The binder here covers a patch made mostly of beta strands, with one adjoining loop, on a YceI family protein from Sphingomonas. It is a nanobody, with three binding loops (CDR1, CDR2 and CDR3) on a supporting framework.

Target sequence: MRFFALAALLALAPAAAQAPMHLPTTPPGKPDPAAVTAGTYAIEPGHTQVMFALDHLGFSIFRGFLSNASGTLKLDPRNLGATKLEVTIPIDSIYTSSRELNDELIGPKFFDVQHWPNATFASTSVLLGPDGKVLLNGNLTLHGQTHPVQMTVKLHGAGKSLMGKGQSIGFDARTAINRSEYGIGGGVPLVSDQVQITIAAAFEQQ

Starting nanobody: QVQLVETGGGLVQPGGSLRLSCTASGFTFDIELMTWYRQAPGKQRELVAVISSSTGRTNYTDSVRGRFTISRDNTKNMVYLQMNSLKPEDTAVYYCNVADYPSWGQGTQVTVSS

Backbone model:
Amino acid sequence: MRFFALAALLALAPAAAQAPMHLPTTPPGKPDPAAVTAGTYAIEPGHTQVMFALDHLGFSIFRGFLSNASGTLKLDPRNLGATKLEVTIPIDSIYTSSRELNDELIGPKFFDVQHWPNATFASTSVLLGPDGKVLLNGNLTLHGQTHPVQMTVKLHGAGKSLMGKGQSIGFDARTAINRSEYGIGGGVPLVSDQVQITIAAAFEQQ
Amino acid sequence: QVQLVETGGGLVQPGGSLRLSCTASGFTFDIELMTWYRQAPGKQRELVAVISSSTGRTNYTDSVRGRFTISRDNTKNMVYLQMNSLKPEDTAVYYCNVADYPSWGQGTQVTVSS
Repeated sequence: MRFFALAALLALAPAAAQAPMHLPTTPPGKPDPAAVTAGTYAIEPGHTQVMFALDHLGFSIFRGFLSNASGTLKLDPRNLGATKLEVTIPIDSIYTSSRELNDELIGPKFFDVQHWPNATFASTSVLLGPDGKVLLNGNLTLHGQTHPVQMTVKLHGAGKSLMGKGQSIGFDARTAINRSEYGIGGGVPLVSDQVQITIAAAFEQQ
Repeated sequence: QVQLVETGGGLVQPGGSLRLSCTASGFTFDIELMTWYRQAPGKQRELVAVISSSTGRTNYTDSVRGRFTISRDNTKNMVYLQMNSLKPEDTAVYYCNVADYPSWGQGTQVTVSS
């Protein structure tokens, strides 16, 4: 049995083993802004995570995720003012610890994905902050309502992509909204109006 | 509920000084950056200064660099903007804000006029 399992592992590797690829001995992503290459990047949906958090009754923080984000980033570290970011997130990607809540959230009482299937974000300005942080402004459209938001963004890492040509870049970002401003304020104030949004954003150079 | 209360505005002659204060409370989540914005009549709100809550490091828009100083009292959740060498162009309503939060106070009017 273990001999066949080992042979199966070898059989799964032969096509990849024919390519002359060296895996790095340390993670290729470096947190150094000097490692960032100017270019056009696409969101990598498999490693881009959008977490939301709100206070439930003052007893606990409730968290959920949105996934399958798509979009583009035009980035020049020598000219941050020229940054352009556009993001689309399908709301039916929502996931929480409760299947019943997931179904309710996409329904007409909350996000109403039949009418408003996507959240979108379009950047308007970028300002350099302290400690390697960037203030990213843009317009968030959610549940048919558009409001300006500001994100704090920090480079997580940049380096050579292992899966393509060019660079992979990751960012940590956060923002908050008042969900009542988007018409999804059910349960306020017992479930908080403030929603913290924490993002691990992955990008691949095109 | 987030509450932001700005004080310290007023009428001042060119070359004068003012110190703005901001009390910030009611946050559900941690604060990283605190900011001052200003809005002149007919213009969009613009960033003036930013301070890191954890390191105390700062940055400024170019038009105020060297004249304005943002600072924070770590014990009181207060942020200050010391404004020196004031110019008529600095006339605006000044707002404090916690970066990445959507809440705004009423602001405080600063008028620089001879």

Residues are numbered sequentially along each chain, not by an antibody scheme. All structures and binding effects are computed, and only experiments could confirm them. Each trial mutates the template, meaning the best design so far, and is compared with it.

Trial 1 makes S52F in CDR2, where the serine hydrogen-bonds to D131 in the target's loop. How does the variant stack up against the template on predicted binding?

Result: It falls behind. The variant cannot be placed reliably on the target. Phenylalanine has no hydroxyl to offer the aspartate, and its ring may crowd the loop.

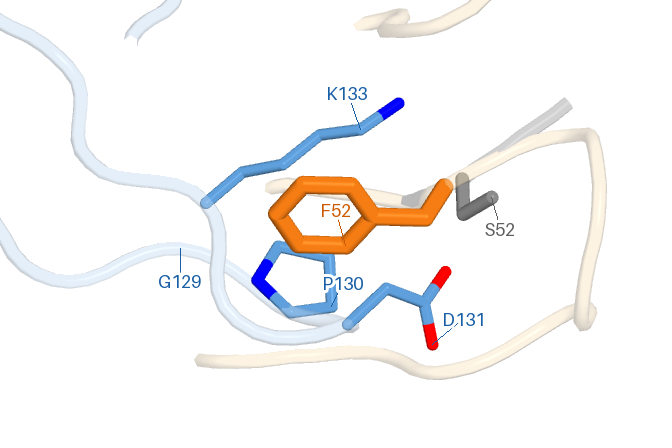
S52F, laid onto the earlier design's pose near target P130, D131 and K133, with the old side chain gray, the new one orange and target residues blue. Each close-up shows one of several predicted models, with close polar atoms joined by dashes; some don't hold up in repeat predictions, and the text doesn't count them.

Trial 2 makes S103A in CDR3, where the serine only grazes target N178. How would you characterise the predicted outcome?

Result: Binding is essentially unchanged, and the template stays. Alanine makes no consistent contact, so the hydroxyl probably contributes little in this design.

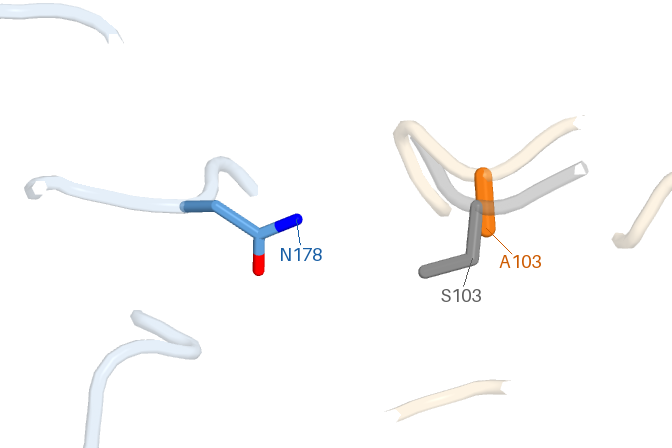
S103A beside target N178.

Trial 3 makes E32H in CDR1. The glutamate forms salt bridges with target K133 and R174 and rests against the latter. Is any binding penalty predicted?

Result: Yes, there is a penalty, and no dependable binding arrangement emerges. Histidine likely fails to replace the negative charge that suits these two basic residues.

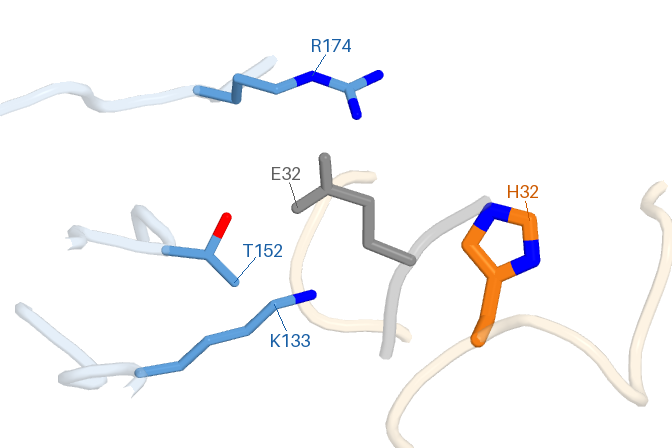
E32H with target K133, T152 and R174.

Trial 4 makes R57I in CDR2, where the arginine lies against target D131 and forms a salt bridge with it. Where does modelled binding stand against the template?

Result: It is behind, and the variant's placement is uncertain. A branched hydrocarbon may be a poor neighbour for the charged aspartate.

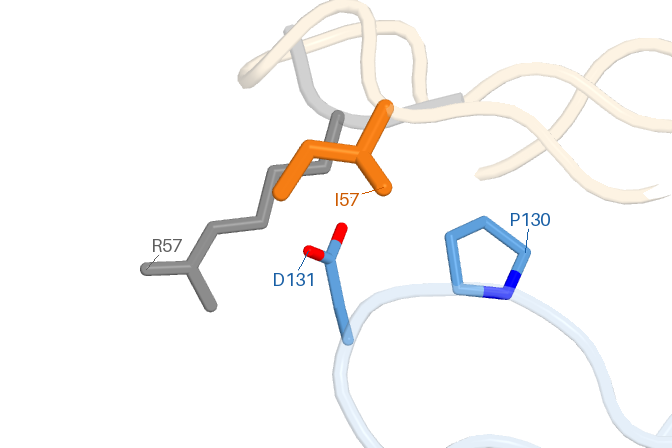
R57I near target P130 and D131.

Trial 5 makes R57Q, replacing the same arginine that pairs with target D131. What is the expected effect on binding?

Result: It is about unchanged, so arginine stays. Glutamine still lies against target D131 without the salt bridge, and binder T28 gains contacts with target Q194. A flexible, polar side chain seems sufficient here, even without a charge.

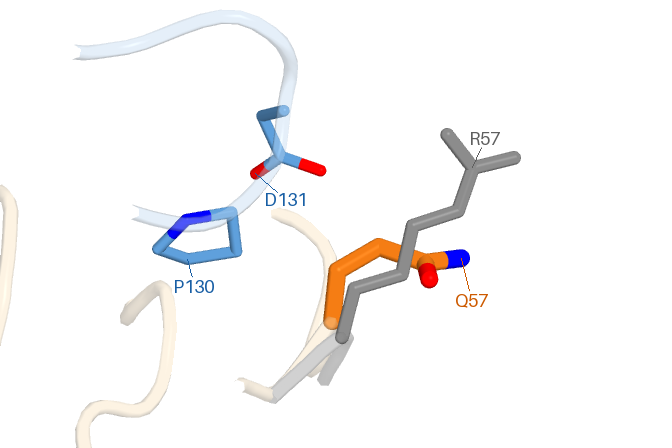
R57Q near target P130 and D131.

Trial 6 combines V50N in CDR2 with A99L in CDR3. The valine rests on target P130, while the alanine brushes target L135, Q150 and T152. Does the pair carry a predicted penalty?

Result: It does, and the model finds no convincing fit. Asparagine may be too polar for the proline surface, or leucine too bulky for its site, but the trial cannot separate them.

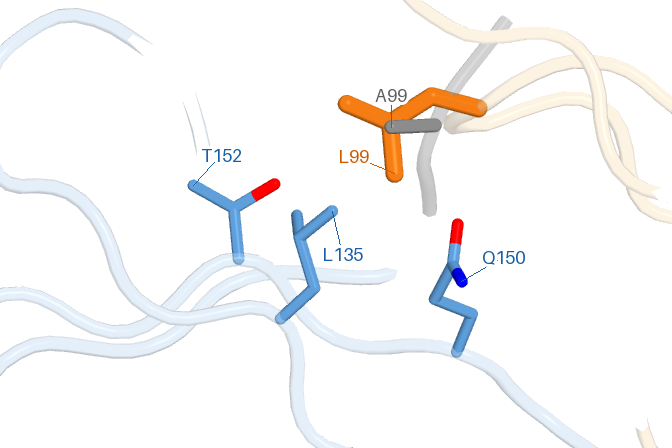
A99L among target L135, Q150 and T152.

Trial 7 makes A99P and D100E in CDR3. The alanine lightly contacts target L135, Q150 and T152. The aspartate lies against target M151, T152, R174 and T175, with a hydrogen bond to T152, a salt bridge to R174 and a backbone hydrogen bond to A176. How does predicted binding compare with the template's?

Result: It is far ahead, and this variant becomes the template. Proline settles against target L135 and Q150, while glutamate keeps only the contact with R174. Binder Y37 gains a hydrogen bond to target N137 and binder V50 reaches target L135, although CDR1 loses some contacts. Proline may stiffen CDR3 and seat the nanobody better, but neither mutation can be credited alone.

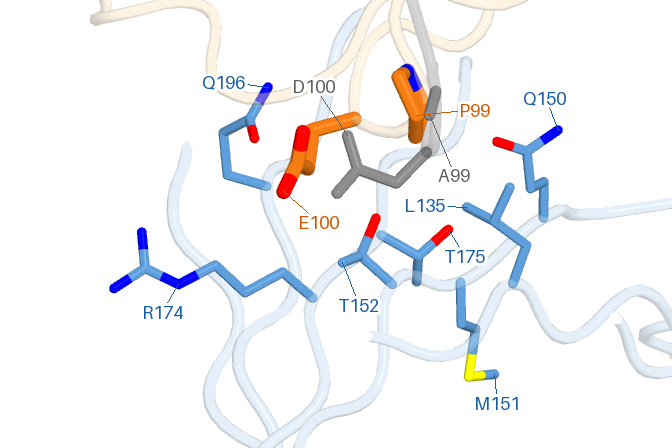
A99P and D100E with target L135, Q150, T152 and R174.

Trial 8 makes Y101N in CDR3, where the tyrosine now leans on target Q194. How would you describe the computed outcome?

Result: Binding is predicted to improve, and Y101N is carried forward. Asparagine hardly reaches target Q194, so the contacts do not explain the gain. A smaller residue may suit the loop's shape.

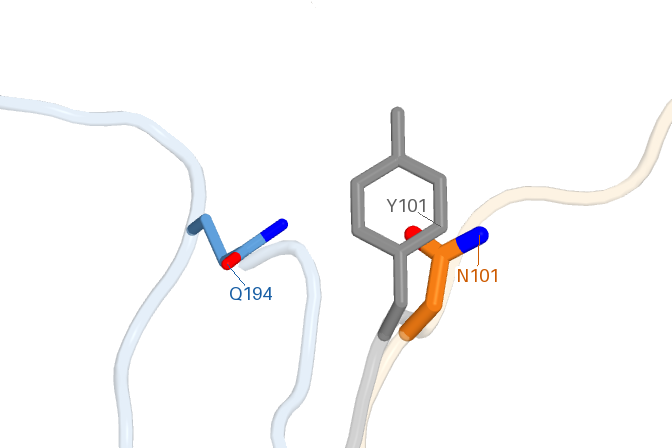
Y101N beside target Q194.

Trial 9 makes P102R in CDR3. The proline nestles against target A176, I177, N178 and Q194. Is there a predicted cost to binding?

Result: Yes, a large one, and the variant has no trustworthy position on the target. Long, charged arginine probably reproduces neither proline's compact fit nor its restraint on the backbone.

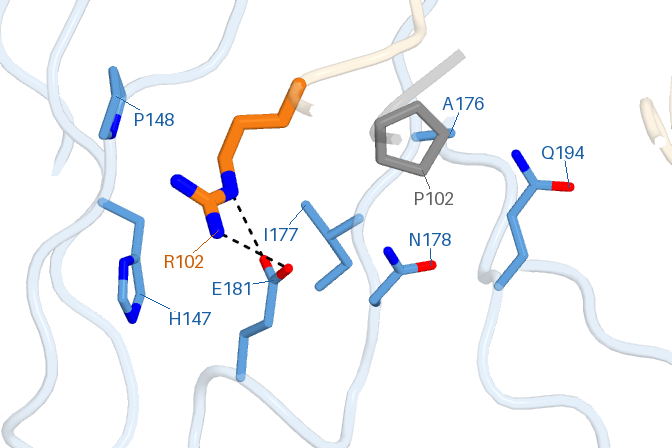
P102R with target A176, I177, N178, E181 and Q194.

Trial 10 pairs N59I in CDR2 with P102V. The asparagine hydrogen-bonds to the backbone of target L128, and the proline covers target A176, I177, N178 and Q194. How does the variant stack up on modelled binding?

Result: It is far behind. Isoleucine trades the hydrogen bond for contact with target G129 and P130, and valine keeps the proline's partners except Q194. Binder Y37 and V50 also lose contacts. The missing bond, a looser CDR3 or both could be responsible.

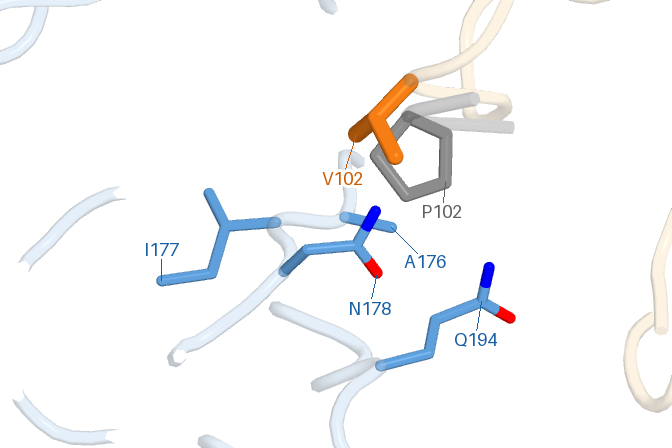
P102V against target A176, I177, N178 and Q194.

Trial 11 makes E100P in CDR3. In the current template, the glutamate lies along target R174 and forms a salt bridge with it. What becomes of predicted binding?

Result: It improves, giving a new template. Proline rests on target T175, while binder E32 gains contact with target K133 and binder T35 with target L135. A further proline may hold the loop in a shape worth more than the lost salt bridge.

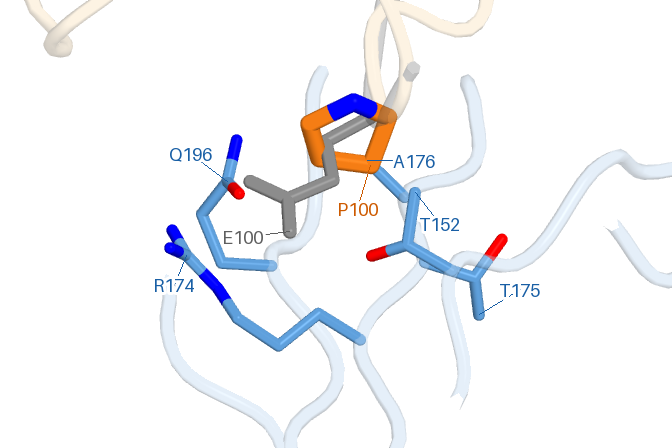
E100P near target T152, R174, T175 and A176.

Trial 12 makes R57K in CDR2, where the arginine now only skims target P130 and D131. Is any penalty expected?

Result: None is predicted, and no bonus either, so arginine remains. Lysine makes the same faint contacts. As with glutamine, a flexible, polar side chain appears adequate.

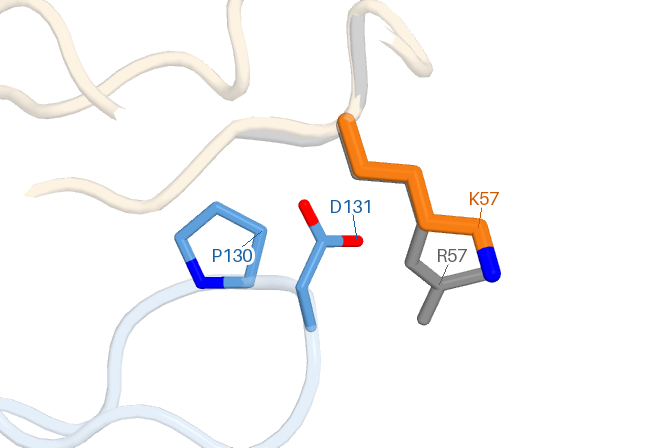
R57K near target P130 and D131.

Trial 13 combines N59D in CDR2 with N101Y in CDR3. Binder N59 hydrogen-bonds to the backbone of target L128, and binder N101 now uses its own backbone to bond to target Q150. Where does predicted binding stand against the template?

Result: It trails by a wide margin. Tyrosine keeps the backbone bond and adds contact with target A176, but aspartate loses the bond to L128, plausibly because its side chain cannot donate a hydrogen. Tyrosine was also the less favored residue in trial 8, so both mutations may contribute.

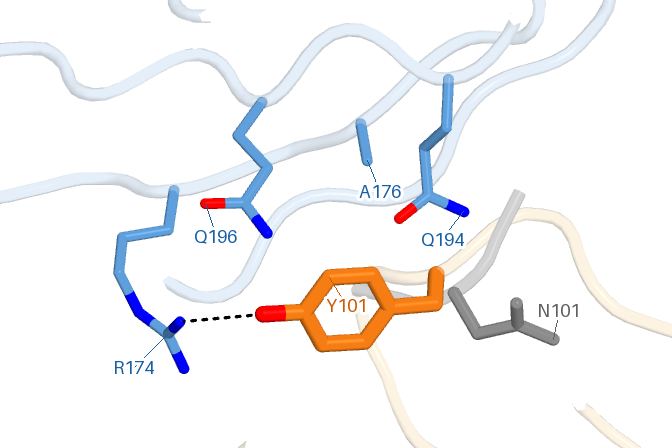
N101Y with target R174, A176, Q194 and Q196.

Trial 14 makes T55Y in CDR2, where the threonine hydrogen-bonds to target D131. How would you characterise the modelled outcome?

Result: Predicted binding is greatly impaired. Tyrosine finds no lasting partner, and binder E32 and T35 lose their close fit against target K133 and L135. Tyrosine's hydroxyl probably sits too far out to replace threonine's.

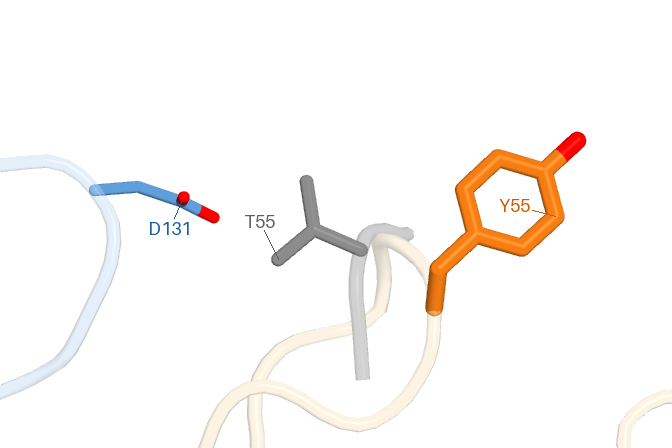
T55Y beside target D131.

Trial 15 combines R57Q in CDR2 with P102R in CDR3. The arginine brushes target P130 and D131, and the proline sits against target A176, I177, N178 and Q194. Is a binding penalty predicted?

Result: Yes, a heavy one. Glutamine keeps the faint contacts. The new arginine forms a salt bridge with target E181 and a hydrogen bond to the backbone of target P148, but no longer rests on A176 or Q194. On earlier templates R57Q alone was neutral and P102R alone was very costly, so losing the proline is the likely cause.

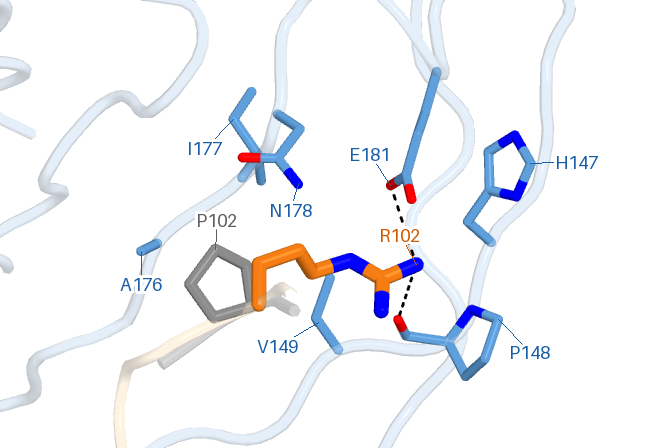
P102R with target P148, I177, N178 and E181.

Trial 16 makes N101G and S103R in CDR3. The asparagine's backbone bonds to target Q150, and the serine now hydrogen-bonds to target N178. How does the variant compare on computed binding?

Result: It is far behind. Glycine preserves the backbone bond, while arginine exchanges the N178 bond for a salt bridge with target D193. Binder L33 and T35 lose contact with target L135. Extra flexibility or extra bulk may unseat the nanobody, and the two effects cannot be separated here.

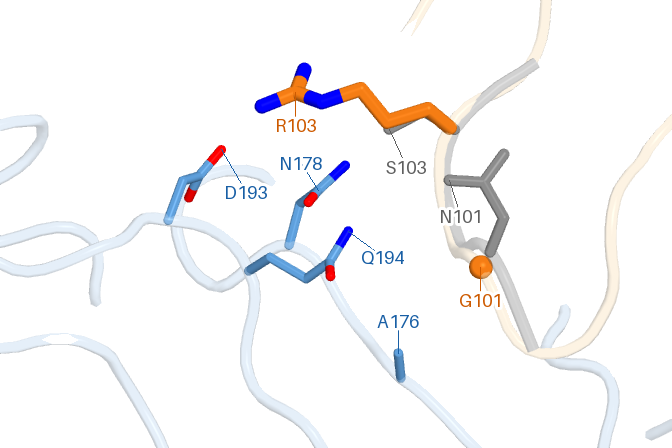
N101G and S103R with target A176, N178, D193 and Q194.

Trial 17 pairs V50L in CDR2 with P99K in CDR3. The valine fits against target P130 and L135, and the proline against target Q150 and T152. What is the predicted effect on binding?

Result: It is severely impaired. Leucine only grazes target L135, and lysine swaps the proline's snug contacts for a hydrogen bond to target Q150. Binder F29 gains contacts, but binder L33 loses those with target K133 and L135. Either longer side chain could be shifting the nanobody.

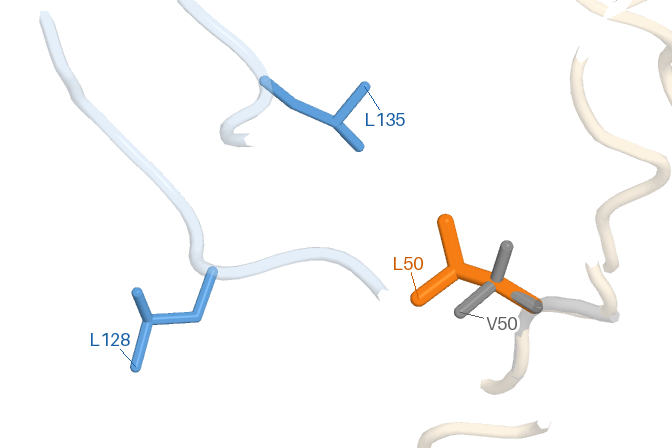
V50L near target L128 and L135, with the old binder laid onto the new pose.

Trial 18 makes S103G in CDR3, where the serine hydrogen-bonds to target N178. Does the model predict a penalty?

Result: Yes, and the template stays. Glycine retains only a glancing contact with target N178. The lost bond or a looser backbone may explain it. Alanine was tolerated in trial 2, but that template had no such bond to lose.

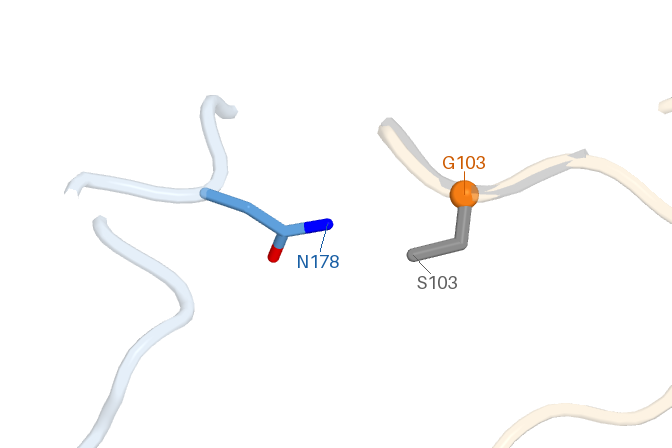
S103G beside target N178.

The best design overall comes from trial 11 and differs from the start by A99P, D100P and Y101N. It is predicted to bind far better than the starting nanobody, and its interface is modelled with confidence.

Final nanobody: QVQLVETGGGLVQPGGSLRLSCTASGFTFDIELMTWYRQAPGKQRELVAVISSSTGRTNYTDSVRGRFTISRDNTKNMVYLQMNSLKPEDTAVYYCNVPPNPSWGQGTQVTVSS

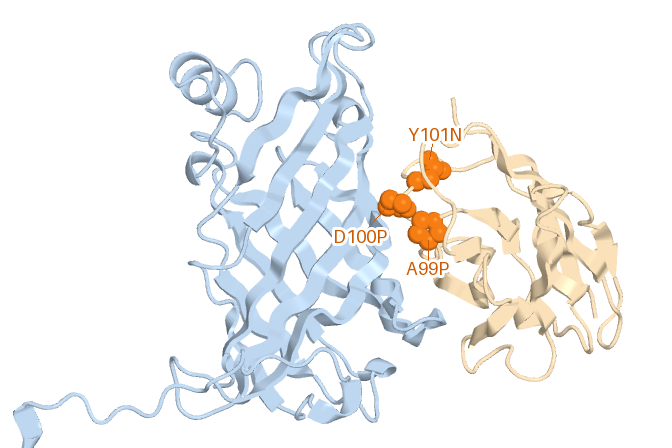
The final complex, with the target pale blue, the binder pale orange and the side chains that differ from the start as orange spheres.

Against this target, the predictions favor a compact, proline-rich CDR3. Binder P99 lies on target Q150 and T152, P100 on target T175, and P102 on target A176, I177, N178 and Q194. Asparagine is preferred to tyrosine at binder position 101, and serine at 103 supplies a hydrogen bond to target N178.

At the target's loop, they favor small hydroxyl-bearing residues at binder positions 52 and 55 to meet D131, and glutamate at 32 to pair with K133. Binder position 57 accepts arginine, lysine or glutamine. Binder N59 bonds to the backbone of target L128, and binder V50, L33, T35 and L47 cover the hydrophobic patch around target L135, though N59 and V50 were changed only in pairs and the other three not at all. The framework also contributes, with binder Y37 bonding to target N137 and Q150.

The predictions argue against aromatic rings at binder positions 52 and 55, histidine at 32, isoleucine at 57, arginine at 102 and glycine at 103. In CDR3, they favor close fit over long, charged side chains, even when those form new salt bridges.